Scientist: Which surface of the target does this binder cover? The target is a chemotaxis protein from Campylobacterales, possibly one domain of it.

Colleague: It covers a face built from helices and the loop joining two of them. Acidic side chains are frequent there, with greasy and aromatic ones between them. The binder is an 81-residue minibinder that lays its first and third helices on that face. Structures and binding changes alike are computed, and no measurement has confirmed them.

Scientist: These are the sequences I'm starting from.

Target: MAIDNSSYDSLENTYVKIQEFFDKNQLKAEHSAMIVKHEELAELLESFDVEALEEQSKDINALHKQLDEIKEVSEKIVENLNDVGDSVSSATKVASGLDEVFLKITKIIV

Starting design: SEEDRDPNSPAARRRRLRHRKLIGEGYKAARAIRAELGERVTLDELVAEGRRTFRRQALSPEEFDIAMTAFEKQARLLLGQ

A model of the two together, with the target as the first chain:
């Protein structure tokens, strides 16, 4: 049975898109939160294992819903990232989106 | 090999994780070294210390470039340049 890694793939894409933004732009003070949380996302990706989560889950349908929510938040981060160059508030939205991912992950692991 | 070009292969995943770690190490080293050298450090002095730090590690030329690119971007932010 194949494991659905679409939530992992979405988080990885978010990581890559944020890195591309950093590569293409001069870093400014408004990006400081994004920089730190981007480093934290790399740590999350290192340990994020859907197969392990499914093996430990007491309710597989609830787990899948939670993983889908994480995927949705991560896709929204990429959408907001497109606007960071134009708006200081968009950098804050990206950082807040990453915090939401981290919060949702915490609820799954616990 | 064909496995090495598969983006989902174990080798490709290890390579991505290694590069991500080096980027993070570059950012962290810039913050740490700037804190150690103080507010009066110049960009050139900070970058030179970063180069010495990463030269002491067993890094390939590509890995060194990844770490130092991240280091320099963070250093410029820290110094407002």
């Amino acid at each position: 049975m194949a494991i659905d890694n679409s939530s992992y793939d979405s988080l990885e894409n978010t990581y890559v898109k944020i890195q591309e933004f950093f590569d293409k732009n001069q870093l400014k003070a408004e990006h400081s939160a994004m920089i730190v949380k981007h480093e934290e996302l790399a740590e999350l990706l290192e340990s994020f294992d859907v197969e392990a989560l499914e093996e430990q889950s007491k309710d597989i349908n609830a787990l899948h819903k939670q993983l889908d929510e994480i995927k949705e938040v991560s896709e929204k981060i990429v959408e907001n990232l497109n606007d960071v160059g134009d708006s200081v508030s968009s950098a804050t939205k990206v950082a807040s989106g990453l915090d939401e991912v981290f919060l949702k992950i915490t609820k799954i692991i616990v | 090999s064909e496995e090495d070009r598969d983006p989902n292969s174990p080798a490709a995943r290890r390579r991505r994780l290694r590069h991500r770690k080096l980027i993070g190490e570059g950012y962290k080293a810039a913050r740490a070294i700037r804190a150690e050298l103080g507010e009066r450090v110049t960009l050139d002095e900070l970058v030179a210390e970063g180069r010495r730090t990463f030269r002491r590690q067993a890094l390939s030329p590509e890995e060194f470039d990844i770490a130092m690119t991240a280091f320099e971007k963070q250093a410029r932010l820290l110094l407002g340049q």

Colleague: In the starting model, binder helix 1 places R16 and R20 at target E12, L17 at E46, I23 at Q19, Y27 at I35 and E39, R31 at E39, and K28 at E43. Binder helix 3 reaches the target's loop: K73 hydrogen-bonds to the backbone of F22 and N25, and L77 packs on L27 and K28. Q81, just after that helix, hydrogen-bonds to Q26 through its own backbone.

Scientist: Take R20->A first. R20 packs on target E12 and Y15 and forms a salt bridge with E12.

Colleague: Predicted binding is weaker, so R20 stays. The model gives no reliable placement for A20. Alanine is probably too small to cover what R20 covered.

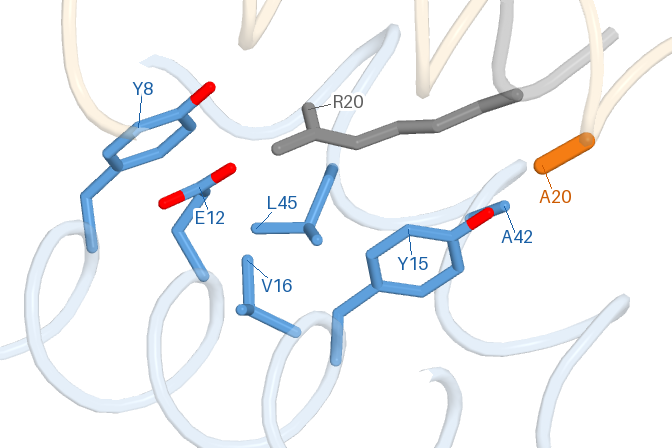
R20->A, with the old side chain in gray, the new one in orange and target residues including E12, Y15 and L45 in blue. Throughout, dashed lines are the polar contacts of just the one model drawn; a bond that most other predictions lack is treated as absent in the text.

Scientist: Next, Y27->D + K28->H. Y27 packs on I35 and E39, while K28 has a salt bridge with E43.

Colleague: This mutant ranks worse in the predictions and is dropped. Neither new side chain has a trustworthy position. D27 would put a negative charge near E39, a likely problem, but the two substitutions can't be separated.

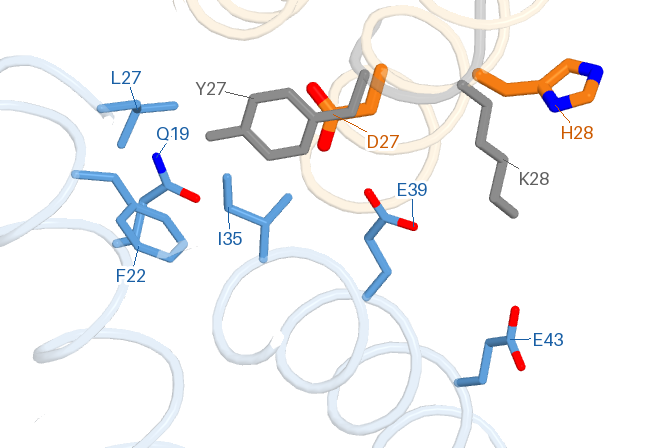
Y27->D + K28->H laid onto the earlier design's pose, with target residues including I35, E39 and E43.

Scientist: What about R16->Q? R16 forms a salt bridge with E12.

Colleague: It is expected to be a weaker binder, and R16 is kept. Q16 can't be placed with confidence. Glutamine is polar but uncharged, so it can't replace the salt bridge, which may explain the drop.

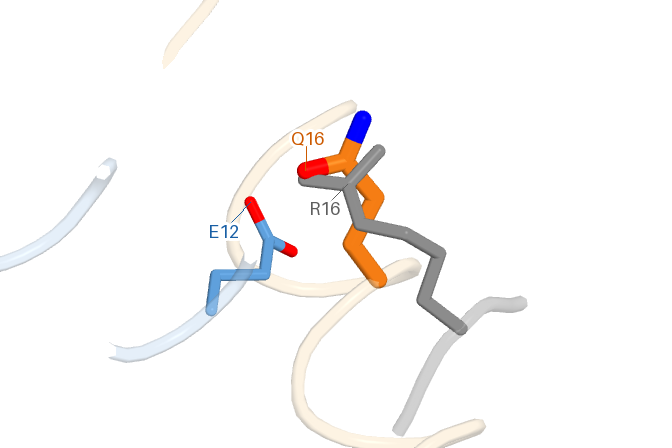
R16->Q beside target residue E12.

Scientist: And I23->D, where I23 packs on Q19?

Colleague: The mutant is less likely to bind, by the model, so isoleucine remains. No dependable contacts emerge for D23. The new negative charge probably suits this acidic face poorly.

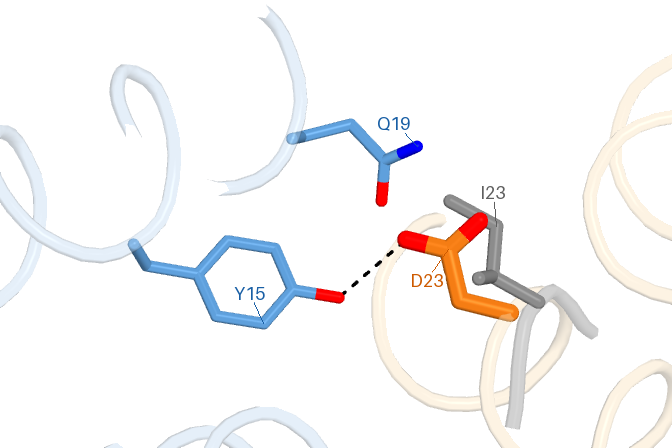
I23->D near target residues Y15 and Q19.

Scientist: Now Y27->L alone. Y27 still packs on I35 and E39.

Colleague: It scores below the best design so far, which keeps Y27. The pose is too uncertain to read contacts for L27. Leucine can still be greasy against I35, but it has nothing polar to offer E39, a plausible reason.

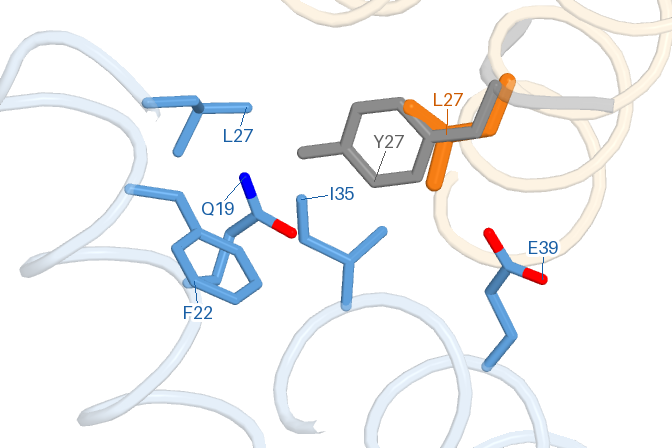
Y27->L laid onto the earlier design's pose, with target residues including F22, I35 and E39.

Scientist: Try Y27->L + T53->F. T53 sits on helix 2 and has no steady contact with the target.

Colleague: Predicted binding is again weaker, and both substitutions are discarded. Neither L27 nor F53 is placed reliably. Y27->L was already unfavorable alone, and nothing here shows F53 making up for it.

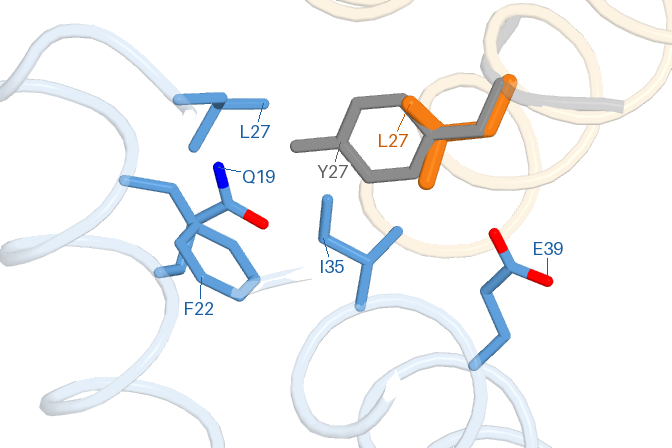
Y27->L from the Y27->L + T53->F mutant, laid onto the earlier design's pose near target residues including I35 and E39.

Scientist: R31->H? R31 forms a salt bridge with E39.

Colleague: This one ranks worse, by the model, so R31 stays. H31 has no clear position. Histidine is shorter and often uncharged, so it is probably a poorer partner for E39.

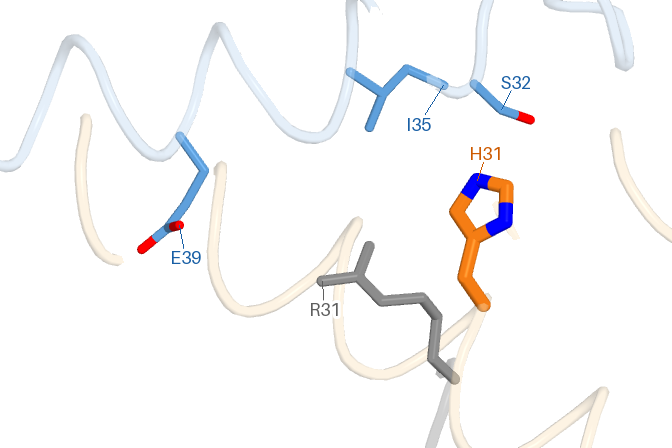
R31->H near target residues S32, I35 and E39.

Scientist: Back to position 20, with R20->M. R20 packs on E12 and Y15 and has the salt bridge with E12.

Colleague: Predicted binding is much stronger, and M20 is carried forward. M20 packs on E12, Y15 and also L45. The salt bridge is gone, but a long, greasy side chain probably suits Y15 and L45 better.

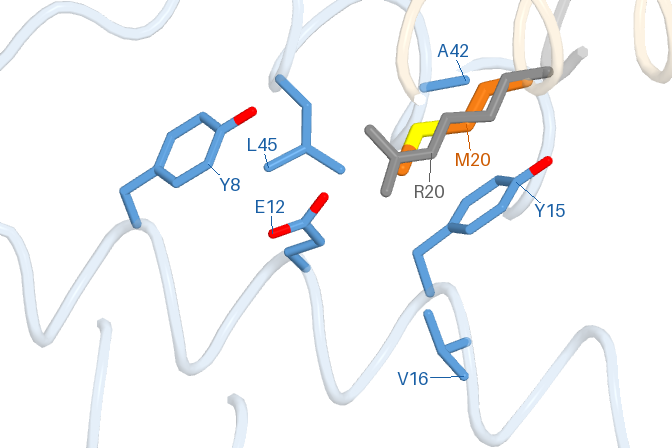
R20->M among target residues including E12, Y15, A42 and L45.

Scientist: With M20 in place, L17 packs on L45 and E46. What does L17->F do?

Colleague: It scores far below the best design so far, in the predictions, and L17 is retained. F17 has no settled pose. The larger aromatic ring may simply not fit where leucine does.

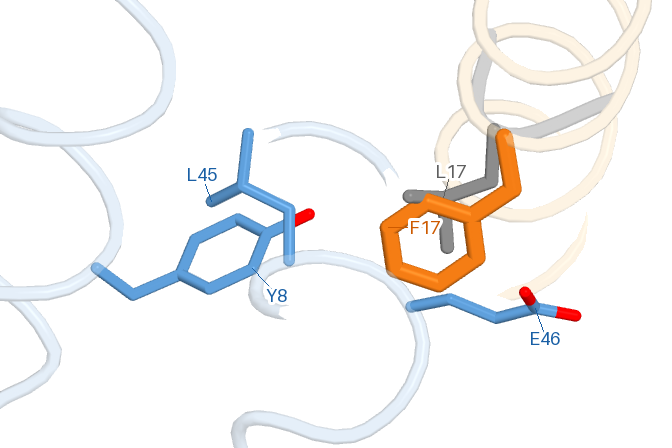
L17->F near target residues Y8, L45 and E46.

Scientist: Consider K73->D + Q81->M. K73 hydrogen-bonds to the backbone of F22 and N25 and packs on L27; Q81 now only grazes Q26.

Colleague: The mutant is expected to be a much weaker binder, and neither substitution is kept. Both new residues lack a reliable placement. Reversing the charge at 73 probably hurts, though this pair alone can't prove it.

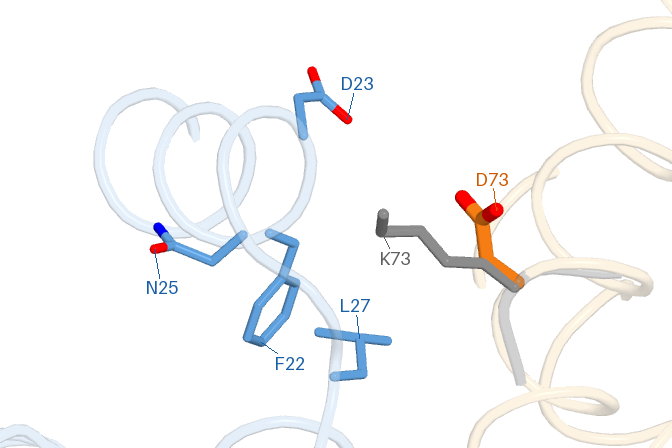
K73->D from the K73->D + Q81->M mutant, laid onto the earlier design's pose near target residues F22, D23, N25 and L27.

Scientist: Then K73->E by itself, with the same K73 contacts at stake?

Colleague: It is far less likely to bind, by the model, so K73 remains. E73 can't be positioned confidently. Here the loss belongs to position 73 alone, and the switch from positive to negative charge is the likely cause.

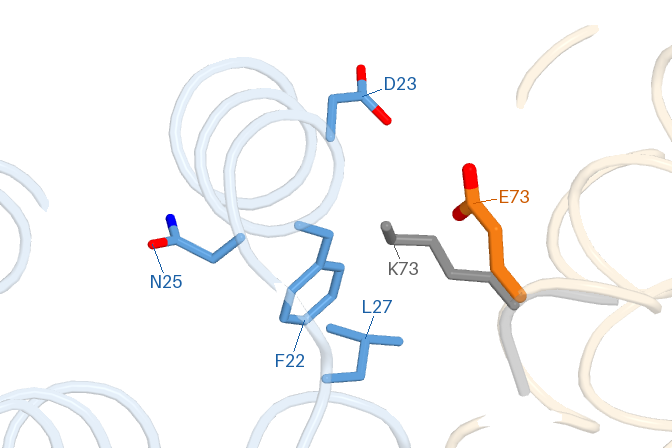
K73->E laid onto the earlier design's pose, with target residues F22, D23, N25 and L27.

Scientist: How about Y27->M + L77->V? Y27 packs on I35 and E39, and L77 packs on L27 and K28.

Colleague: It ranks far worse in the predictions, and both original residues stay. The model finds no firm position for either replacement. Valine is shorter than leucine and may reach the loop less well, but the pair hides each share of the loss.

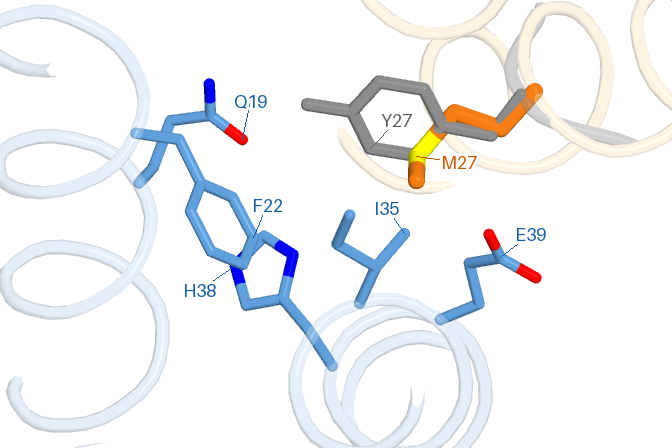
Y27->M from the Y27->M + L77->V mutant, laid onto the earlier design's pose near target residues including F22, I35 and E39.

Scientist: I23->V is a smaller change. I23 now has only slight contact with Y15 and Q19.

Colleague: Predicted binding is essentially unchanged, so the substitution isn't adopted. V23 has the same slight contacts. Elsewhere, R16 now also packs on E12 and Y27 on F22, without a clear benefit. Two similar greasy side chains at a lightly used position would be expected to behave alike.

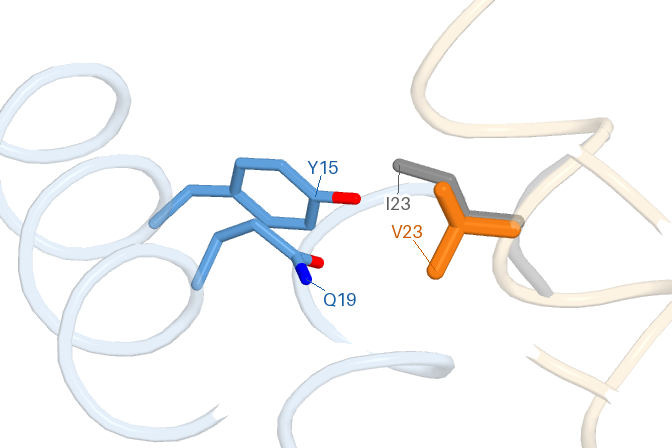
I23->V near target residues Y15 and Q19.

Scientist: And I23->V + L77->M? I23 still has that slight contact, and L77 packs on L27 and K28.

Colleague: The mutant scores above the best design so far, by prediction, and both substitutions are carried forward. V23 and M77 touch the same target residues as before, while Y27 also packs on F22. As I23->V alone was neutral, M77 probably matters more, perhaps through its longer side chain, but the contacts don't settle it.

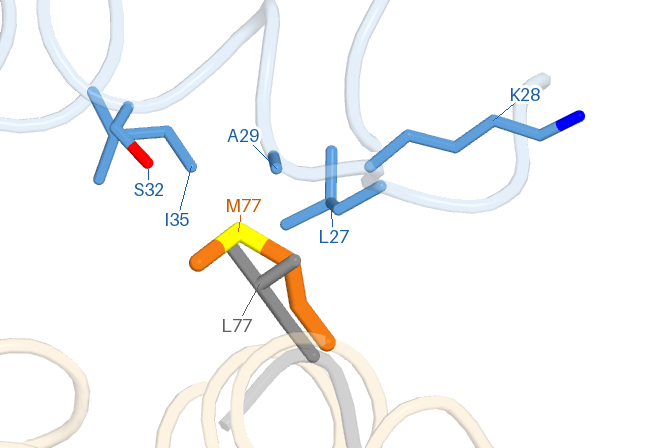
L77->M from the I23->V + L77->M mutant, near target residues including L27, K28 and S32.

Scientist: On that design, M20->F + K73->E. M20 packs on E12, Y15 and L45; K73 hydrogen-bonds to the F22 and N25 backbone and packs on L27.

Colleague: It is expected to be a much weaker binder, so M20 and K73 stay. Neither new side chain is placed with confidence. K73->E was very unfavorable earlier, so this says little about F20.

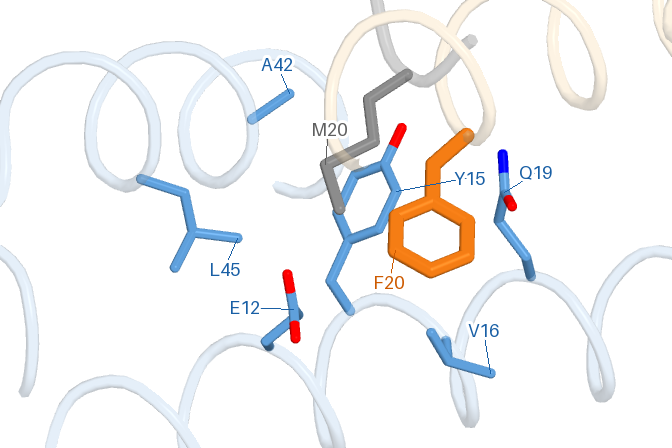
M20->F from the M20->F + K73->E mutant, near target residues including E12, Y15 and L45.

Scientist: K73->M + M77->W? K73 has the same contacts, and M77 packs on L27 and K28.

Colleague: Predicted binding is far weaker, and both are rejected. No reliable contacts can be read for M73 or W77. Methionine lacks lysine's charge and tryptophan is much bulkier; either could be to blame.

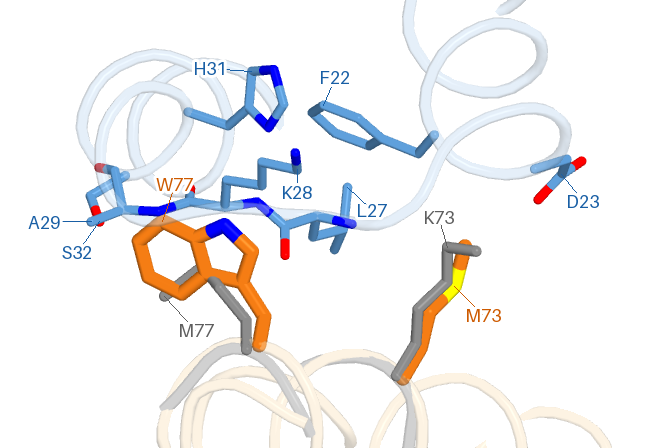
K73->M + M77->W laid onto the earlier design's pose, with target residues including F22, L27 and K28.

Scientist: Y27->R next. Y27 packs on F22, I35 and E39.

Colleague: This mutant ranks better in the predictions, and R27 is carried forward. R27 keeps all three packing contacts, adds a salt bridge with E39, and hydrogen-bonds to Q19 and H38. M20 also gains packing on A42. A long, positively charged side chain probably suits this mix of greasy, polar and acidic neighbors.

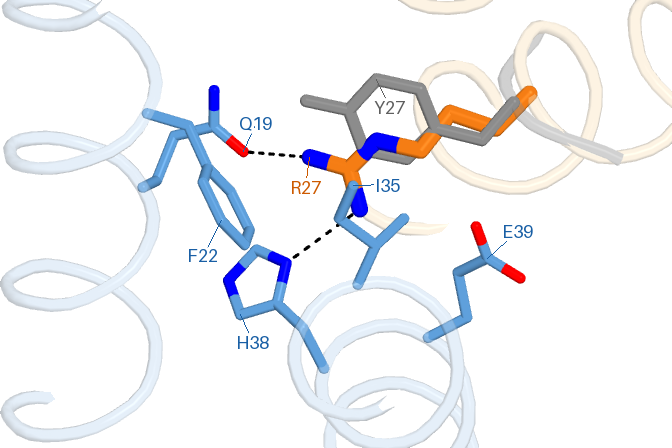
Y27->R among target residues Q19, F22, I35, H38 and E39.

Scientist: And R16->K + R27->K? R16 has its salt bridge with E12, and R27 has the contacts you just listed.

Colleague: The mutant is far less likely to bind, by the model, so both arginines stay. Neither lysine has a dependable pose. Lysine keeps the charge but has a smaller polar end group than arginine, which may matter, though the two positions can't be told apart.

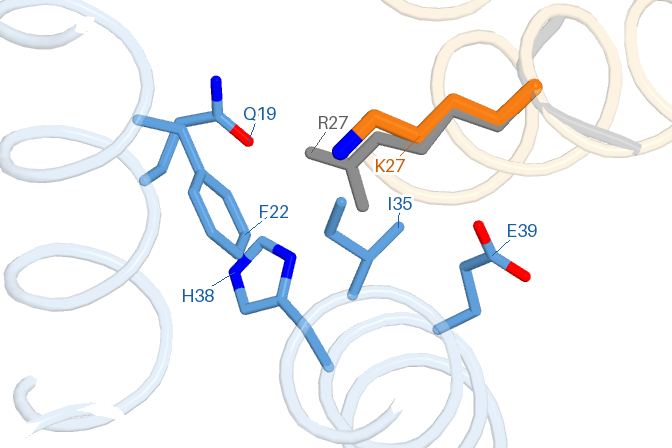
R27->K from the R16->K + R27->K mutant, laid onto the earlier design's pose near target residues including Q19, H38 and E39.

Scientist: Which design stands at the end?

Colleague: The one carrying R20->M, I23->V, Y27->R and L77->M. It is predicted to bind much more strongly than the starting design, with a confident modelled interface.

Final design: SEEDRDPNSPAARRRRLRHMKLVGEGRKAARAIRAELGERVTLDELVAEGRRTFRRQALSPEEFDIAMTAFEKQARMLLGQ

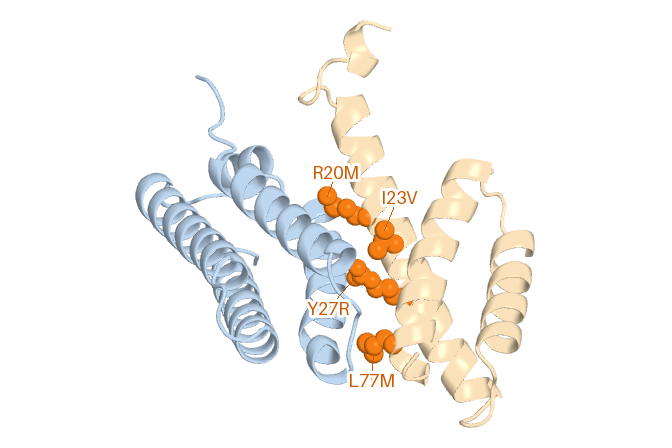
The whole final complex, with the target pale blue, the binder pale orange and the side chains that differ from the start as orange spheres.

Scientist: So what does this target want from a binder?

Colleague: The predictions favor a helix that alternates basic and greasy contacts. Arginine suits position 16 at E12 and position 31 at E39; the neutral or weakly charged replacements tried there rank worse. At 27, arginine does best, reaching E39, Q19 and H38 while packing on F22 and I35. Leucine falls short there, and aspartate, methionine and lysine appear only in losing pairs.

Between those, position 17 favors leucine over phenylalanine, and 20 favors a long, greasy methionine against Y15, A42 and L45, where alanine does poorly. Position 23 tolerates isoleucine or valine, but not aspartate.

At the loop, keep lysine at 73 for the backbone of F22 and N25. Glutamate there is very unfavorable even alone. Methionine at 77 looks good against L27 and K28, with some doubt because it arrived alongside V23. Above all, avoid adding negative charge to the binder's side of this acidic face, and be wary of trading a fitted side chain for a bulkier one.